Mutational analysis of a minibinder against a Bacillales Nudix hydrolase domain

The target was a Nudix hydrolase domain-containing protein from Bacillales.

Target sequence: MKHSGRVIILENDHVLLIKRTKKEQVYYVFPGGKAEAGETPEMTAIREAYEELGVQVELETCFFELDFNGVRQFYYLASITGGVLGTGTAEEFTTGEGTYELVWVHIPELGNHPVVPLEVVEKLVK

Starting binder sequence: MEELIKLSREEAAEYLKEEGIDIPAEGFKIQLFKQKGDVLTFSAYAPSPENPDDEDDFLFVYVYLTVDGEFVDVGLEPSPKFQ

Every structure described here, and every gain, loss or lack of change in binding, was computed rather than measured.

The first step, Y45M in the binder's second strand, was predicted to weaken binding. Tyr45 had rested against the target's Phe68 and Val116 and hydrogen-bonded to the backbone of its Leu118. With methionine, the binder could not be placed reliably on the target. Methionine is hydrophobic but has neither a ring nor a hydroxyl, so either loss may have mattered. The starting design remained the baseline, the best design so far.

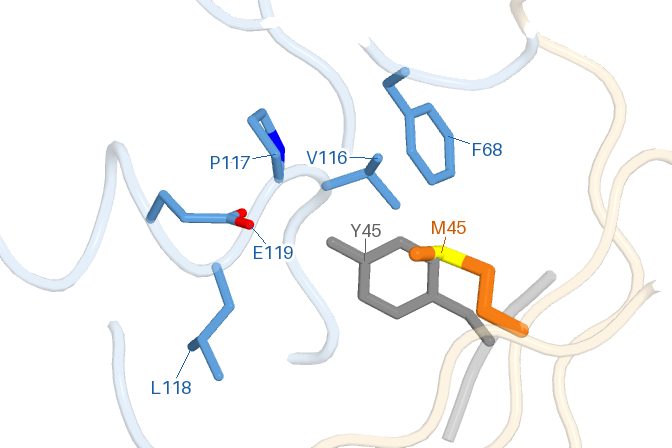
Y45M, with the old side chain in gray, the new one in orange, and target residues Phe68, Val116, Leu118 and Glu119 in blue. Only one of the repeated predictions is pictured each time, with dashes for its possible hydrogen bonds; only those that persist from model to model count as bonds in the text.

F33L, in the first strand, gave a better predicted binder and became the baseline. Phe33 had lain against the target's Asn112, His113 and Pro114, whereas leucine kept only the contact with Asn112. A smaller hydrophobic side chain may have fitted this partly polar surface more easily, although the contacts alone did not explain the gain.

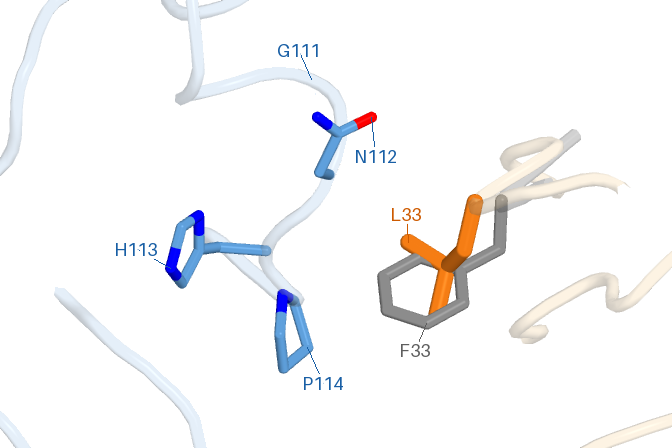
F33L beside target residues Gly111, Asn112, His113 and Pro114.

With F60W, in the third strand, predicted affinity decreased sharply, and the mutation was dropped. Like phenylalanine, tryptophan made a backbone hydrogen bond to the target's Gln25 and met its Tyr27, Pro114 and Val116, and it also reached Val115. Elsewhere, however, the binder's Lys29, Gln31 and Tyr45 lost contacts with the target's Glu119, Gly111 and Leu118, respectively. The larger ring may have gained local contact at the expense of the neighboring strands' fit.

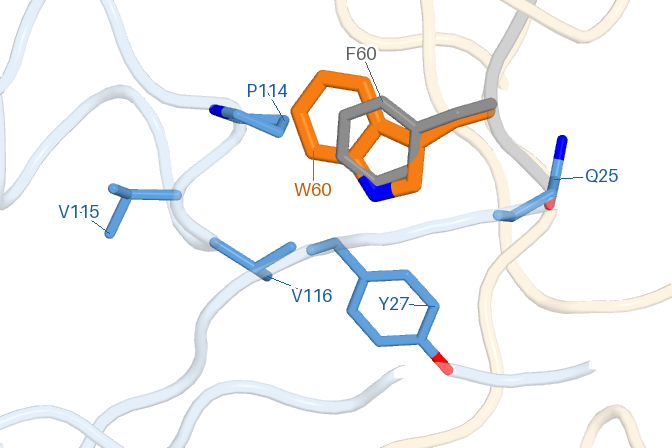
F60W with target residues Gln25, Tyr27, Pro114, Val115 and Val116.

The next step combined Y45M, the loop mutation D53E and the third-strand mutation F58L, and scored far below the baseline. The binder's Asp53 had made a backbone hydrogen bond to the target's Lys34, and its Phe58 had sat among the target's Tyr27, Phe68 and Val116. The variant yielded no dependable model of the complex and was discarded. Removing two aromatic rings was a plausible cause, but only Y45M had been tested alone.

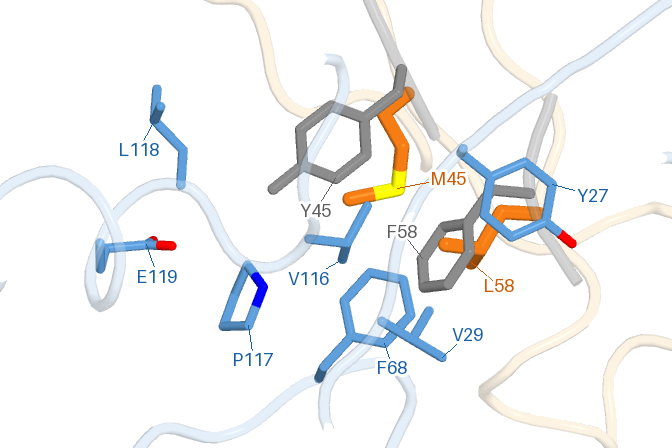
F58L and Y45M near target residues Tyr27, Phe68, Val116 and Leu118.

F58A on its own was predicted to impair binding and was not kept. Alanine only grazed the target's Tyr27, Phe68 and Val116, and the backbone hydrogen bond to Tyr27 disappeared. Contacts in the adjoining binder loop also shifted, with Asp53 gaining salt bridges to the target's Lys2 and Lys34. A methyl group was probably too small to cover this hydrophobic patch.

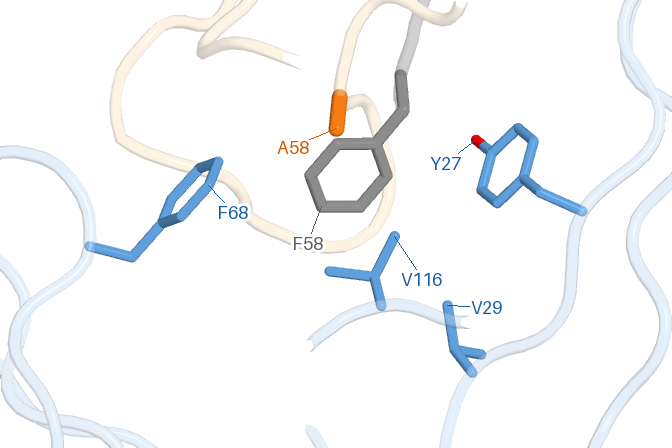
F58A facing target residues Tyr27, Val29, Phe68 and Val116.

F60Q produced a much poorer predicted binder, so the baseline stood. Glutamine preserved the backbone hydrogen bond to the target's Gln25 and the contact with its Pro114, but gave up those with Tyr27 and Val116. The binder's Leu76 also lost its own backbone bond to that glutamine on the target. A flexible polar amide appeared to be a poor substitute for a flat nonpolar ring.

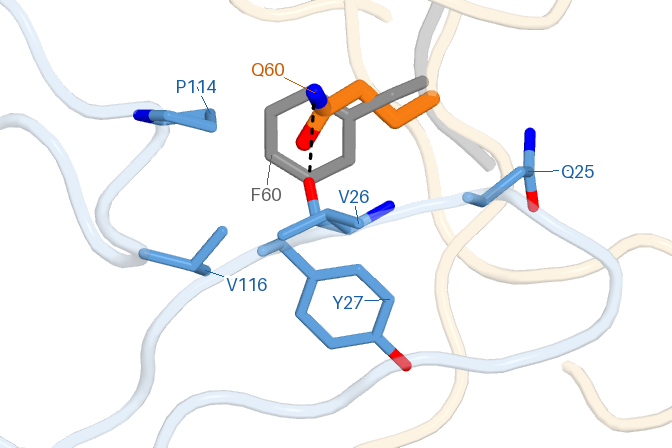
F60Q with target residues Gln25, Tyr27, Pro114 and Val116.

G27K, in a binder loop, was predicted to strengthen binding and was carried forward with F33L. Neither glycine nor lysine touched the target consistently. Farther away, the binder's Asp54 gained a salt bridge to the target's Arg20 and its Asp56 met the target's Val29, while its Pro52 lost a backbone hydrogen bond to the target's Asn69. Any benefit was presumably indirect, perhaps because replacing glycine restricted the backbone.

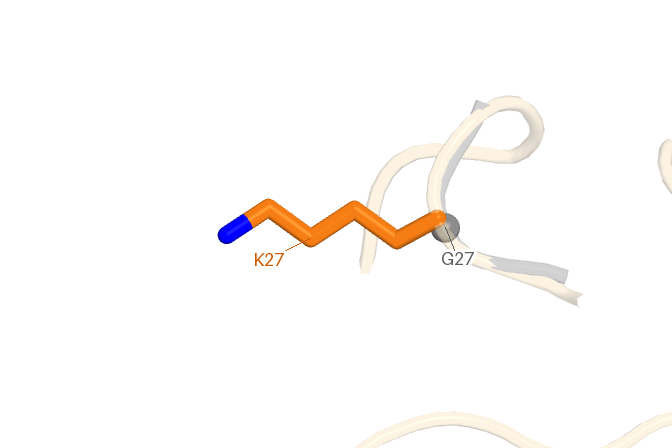
G27K, with no target residue near enough to be drawn.

When F60W was tried on this new baseline, predicted affinity decreased, and the binder kept Phe60. Tryptophan reproduced the contacts with the target's Gln25, Tyr27, Pro114 and Val116, this time with no losses elsewhere. The contacts therefore did not account for the decrease, though the bulkier ring had now been disfavored in two backgrounds.

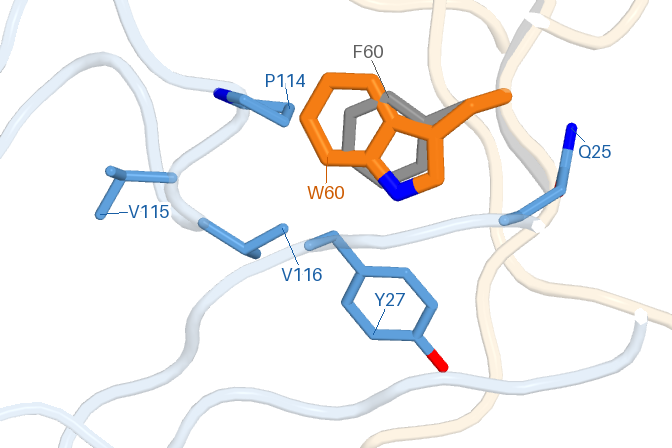
F60W beside target residues Gln25, Tyr27, Pro114, Val115 and Val116.

Together, Q31E, S48P and E55N scored far below the baseline and were set aside. In the first strand, Gln31 had hydrogen-bonded to the target's backbone at Gly111 and His113 and leaned on its Leu118. Glutamate, which lacks the amide's hydrogen-bond donor, made only glancing contact. In the binder's loop, Asn55 formed hydrogen bonds to the target's Ser4 and Gln73 but could not keep the salt bridge to its Arg6, while position 48 stayed clear of the target. Both the lost donor and the lost charge could have contributed, as could the rigid proline.

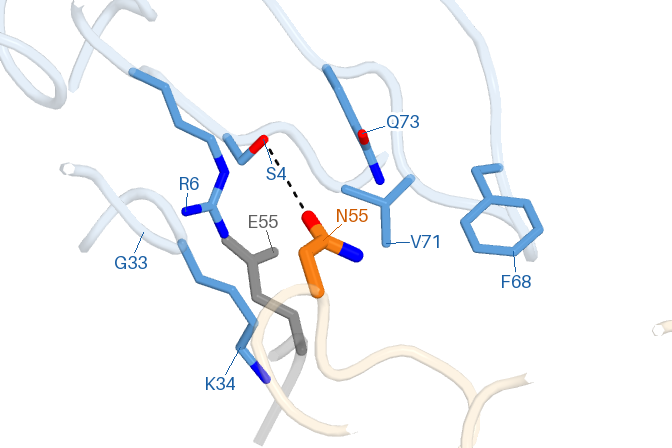
E55N among target residues Ser4, Arg6, Lys34, Val71 and Gln73.

The combination of K29E, D53E and F60S was predicted to weaken binding greatly and was rejected. Lys29, in the binder's first strand, had lain along the target's Phe68 and formed a salt bridge with its Glu119. Glutamate, with the opposite charge, made no lasting contact. Binder positions 53 and 60 kept their backbone hydrogen bonds, but Ser60 had none of the ring's nonpolar contacts. The charge reversal and the loss of packing were both likely costs, which this step could not separate.

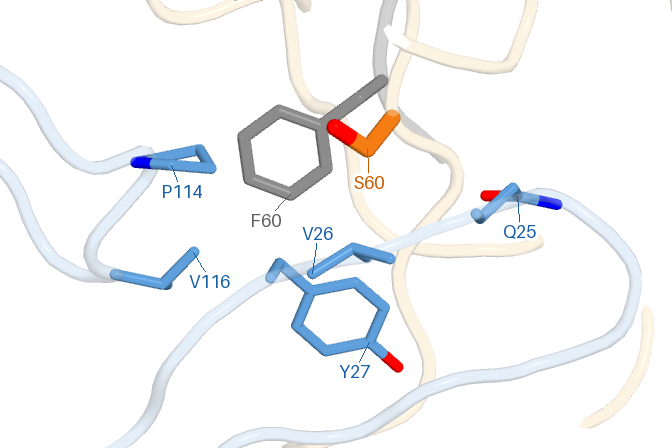
F60S with target residues Gln25, Tyr27, Pro114 and Val116.

F58M left predicted affinity about the same, and the baseline was retained. Methionine maintained the backbone hydrogen bond to the target's Tyr27 and the contacts with its Tyr27, Phe68 and Val116. Set against the alanine result, this suggested that position 58 needed hydrophobic bulk more than aromaticity.

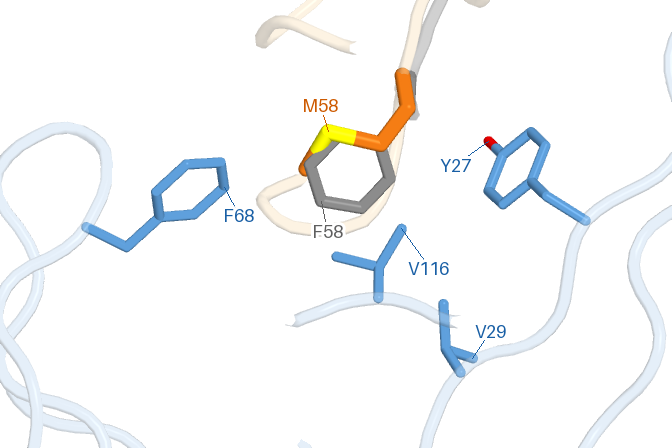
F58M facing target residues Tyr27, Val29, Phe68 and Val116.

E14K, in the binder's first helix, scored level with the baseline and was not adopted. Neither side chain engaged the target, which probably explained why a charge reversal was tolerated here.

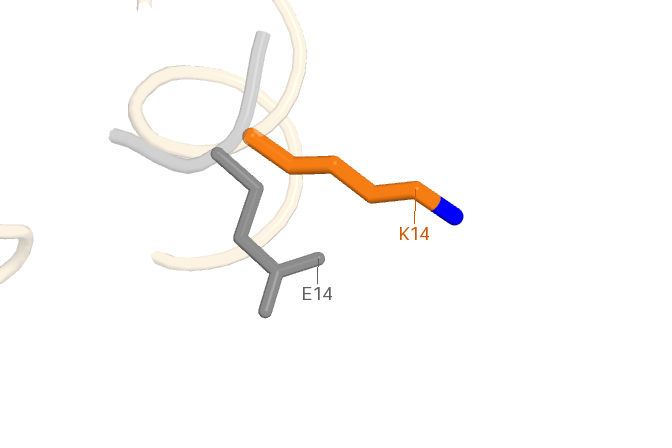
E14K, with no target residue within drawing range.

A12I, G20K and E77I, introduced together, were predicted to improve binding, and all three entered the baseline. Binder positions 12, in the first helix, and 20, in a loop, had no stable contact with the target before or after. The binder's loop residue Glu77 had been close to the like-charged Glu24 of the target, and isoleucine instead settled against that residue. Exchanging repulsion for packing was the most direct explanation, although E77I was not tested alone. The binder's Tyr45 also regained contact with the target's Phe68, while its Gln31 lost the hydrogen bond to the target's His113.

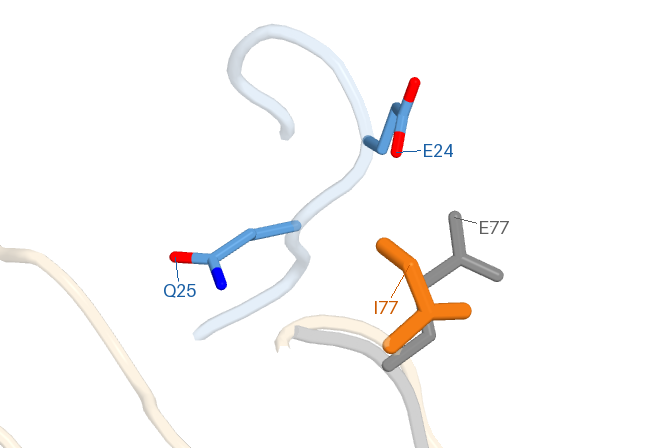
E77I next to target residues Glu24 and Gln25.

A step comprising Q31M, L32S and D53Y gave a much poorer predicted binder and was discarded. The binder's Met31 touched the target's Pro114 but gave up the hydrogen bond to Gly111 and the contact with Leu118. Its neighbor Ser32 lost a marginal contact, and Tyr53 made a backbone hydrogen bond to the target's Lys34. The binder's Leu33 and Tyr45 lost packing as well, suggesting a disturbance around the first strand that could not be assigned to any one mutation.

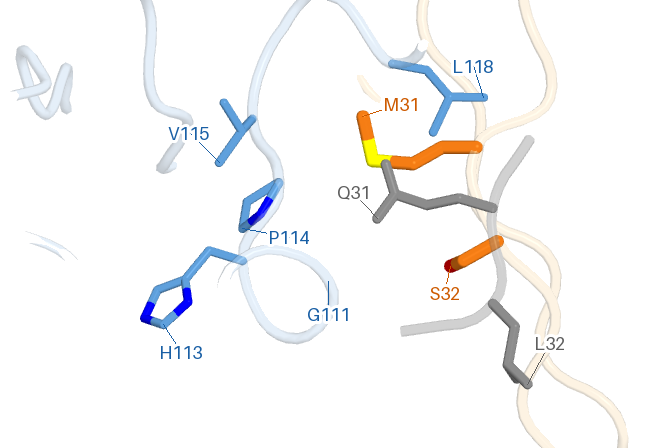
Q31M and L32S near target residues Gly111, His113, Pro114 and Leu118.

F58M, repeated on the current baseline, was predicted to have little effect and was not taken up. Methionine again matched the ring's contacts with the target's Tyr27, Phe68 and Val116, and, as in the earlier test, the binder's Asp56 gained packing against the target's Arg20. This supported the inference that a long nonpolar side chain could stand in for the ring.

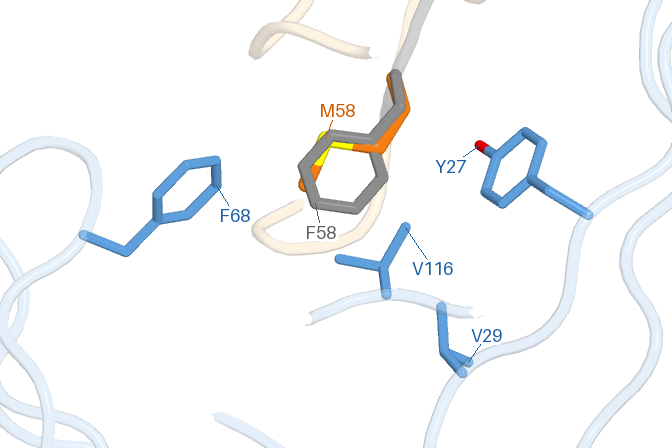
F58M with target residues Tyr27, Val29, Phe68 and Val116.

With L33P, F58Q and L59Y, predicted affinity decreased steeply, and none was kept. The binder's Leu33 had contacted the target's Asn112 and His113, its Phe58 had covered the hydrophobic patch, and its Leu59 had only brushed the target's Gln25. The variant's placement was too uncertain for new contacts to be read. Proline tends to disrupt strands and glutamine suits nonpolar surfaces poorly, but the individual contributions remained unknown.

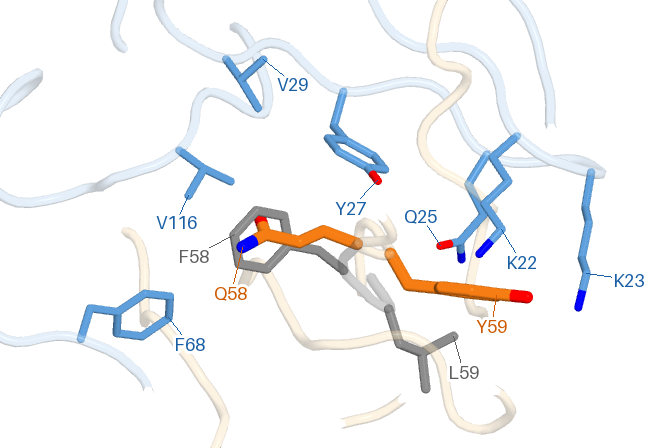
F58Q and L59Y, with the variant laid onto the earlier design's pose, near target residues Gln25, Tyr27, Phe68 and Val116.

L33I scored below the baseline, so leucine stayed. Isoleucine held the contact with the target's Asn112 but lost that with His113. Because the two side chains are the same size, shape was the likely difference, with leucine apparently fitting better than either the β-branched isoleucine or the larger phenylalanine.

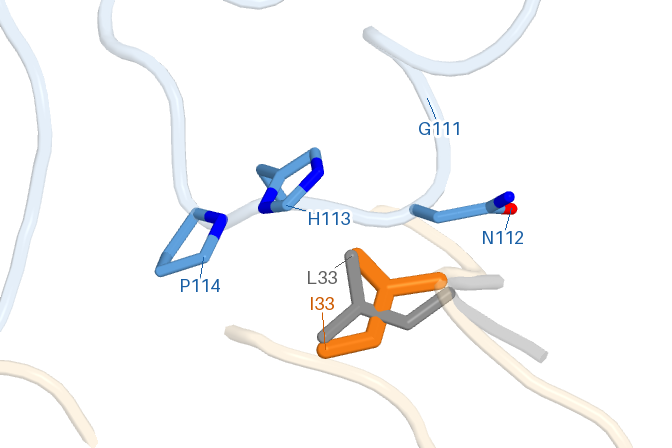
L33I beside target residues Gly111, Asn112, His113 and Pro114.

D53E alone gave a comparable predicted binder and was not retained. Both acidic residues merely skimmed the target's Lys34. This suggested that the two earlier combinations containing D53E had suffered from their other mutations, although their baselines differed.

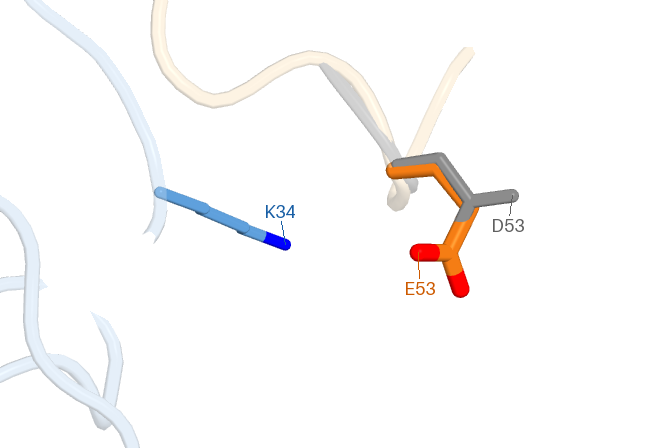
D53E next to target residue Lys34.

S8T, in the first helix, left predicted affinity essentially unchanged, and the baseline stood. Serine and threonine are chemically similar, and neither made a persistent contact with the target.

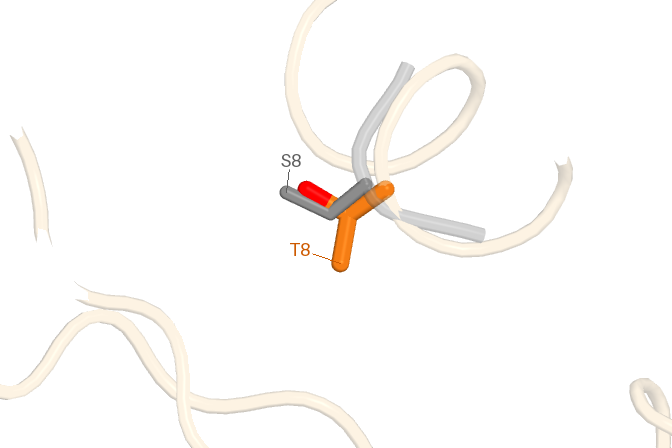
S8T, with no target residue close enough to appear.

The best design overall carried A12I, G20K, G27K, F33L and E77I. It scored far above the starting design, and its interface was predicted with confidence.

Final binder sequence: MEELIKLSREEIAEYLKEEKIDIPAEKFKIQLLKQKGDVLTFSAYAPSPENPDDEDDFLFVYVYLTVDGEFVDVGLIPSPKFQ

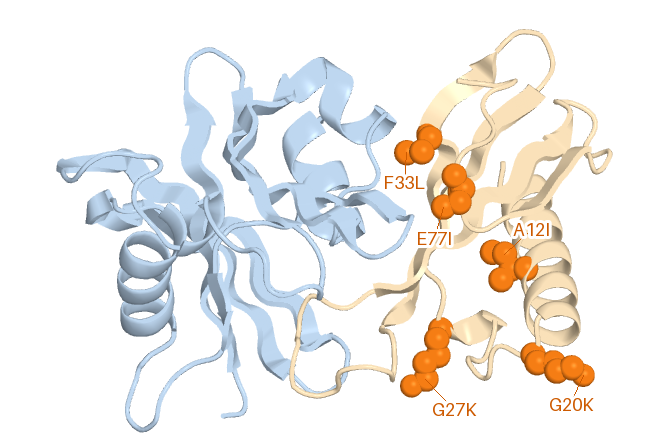
The whole final complex, with the target in pale blue, the binder in pale orange and the side chains that differ from the start as orange spheres.

The predictions favored a binder whose strands covered the hydrophobic surface formed by the target's Tyr27, Phe68, Pro114, Val116 and Leu118. Binder positions 45, 58 and 60 carried this core. Tyrosine, offering both a ring and a hydrogen bond, was preferred to methionine at 45. Position 58 called for a large nonpolar side chain, with phenylalanine and methionine about equal, whereas position 60 favored phenylalanine over both tryptophan and glutamine. At the edge of this surface, leucine was the best residue tried at 33.

Around the core, the favored design complemented the target's charges. The binder's Lys29 paired with the target's Glu119, and its acidic loop, including Glu50 and Asp54 through Asp57, met the target's Arg6, Arg20, Lys22 and Lys23. The binder's Gln31 hydrogen-bonded to the target's backbone, and its Ile77 put a nonpolar group beside the target's Glu24. These preferences were less certain, since they rested on modelled contacts and combined mutations. The predictions argued against small residues at 58, polar or oversized ones at 60 and isoleucine at 33 and, more tentatively, against proline in the first strand, loss of the amide at 31 and acidic side chains facing the target's Glu24 or Glu119.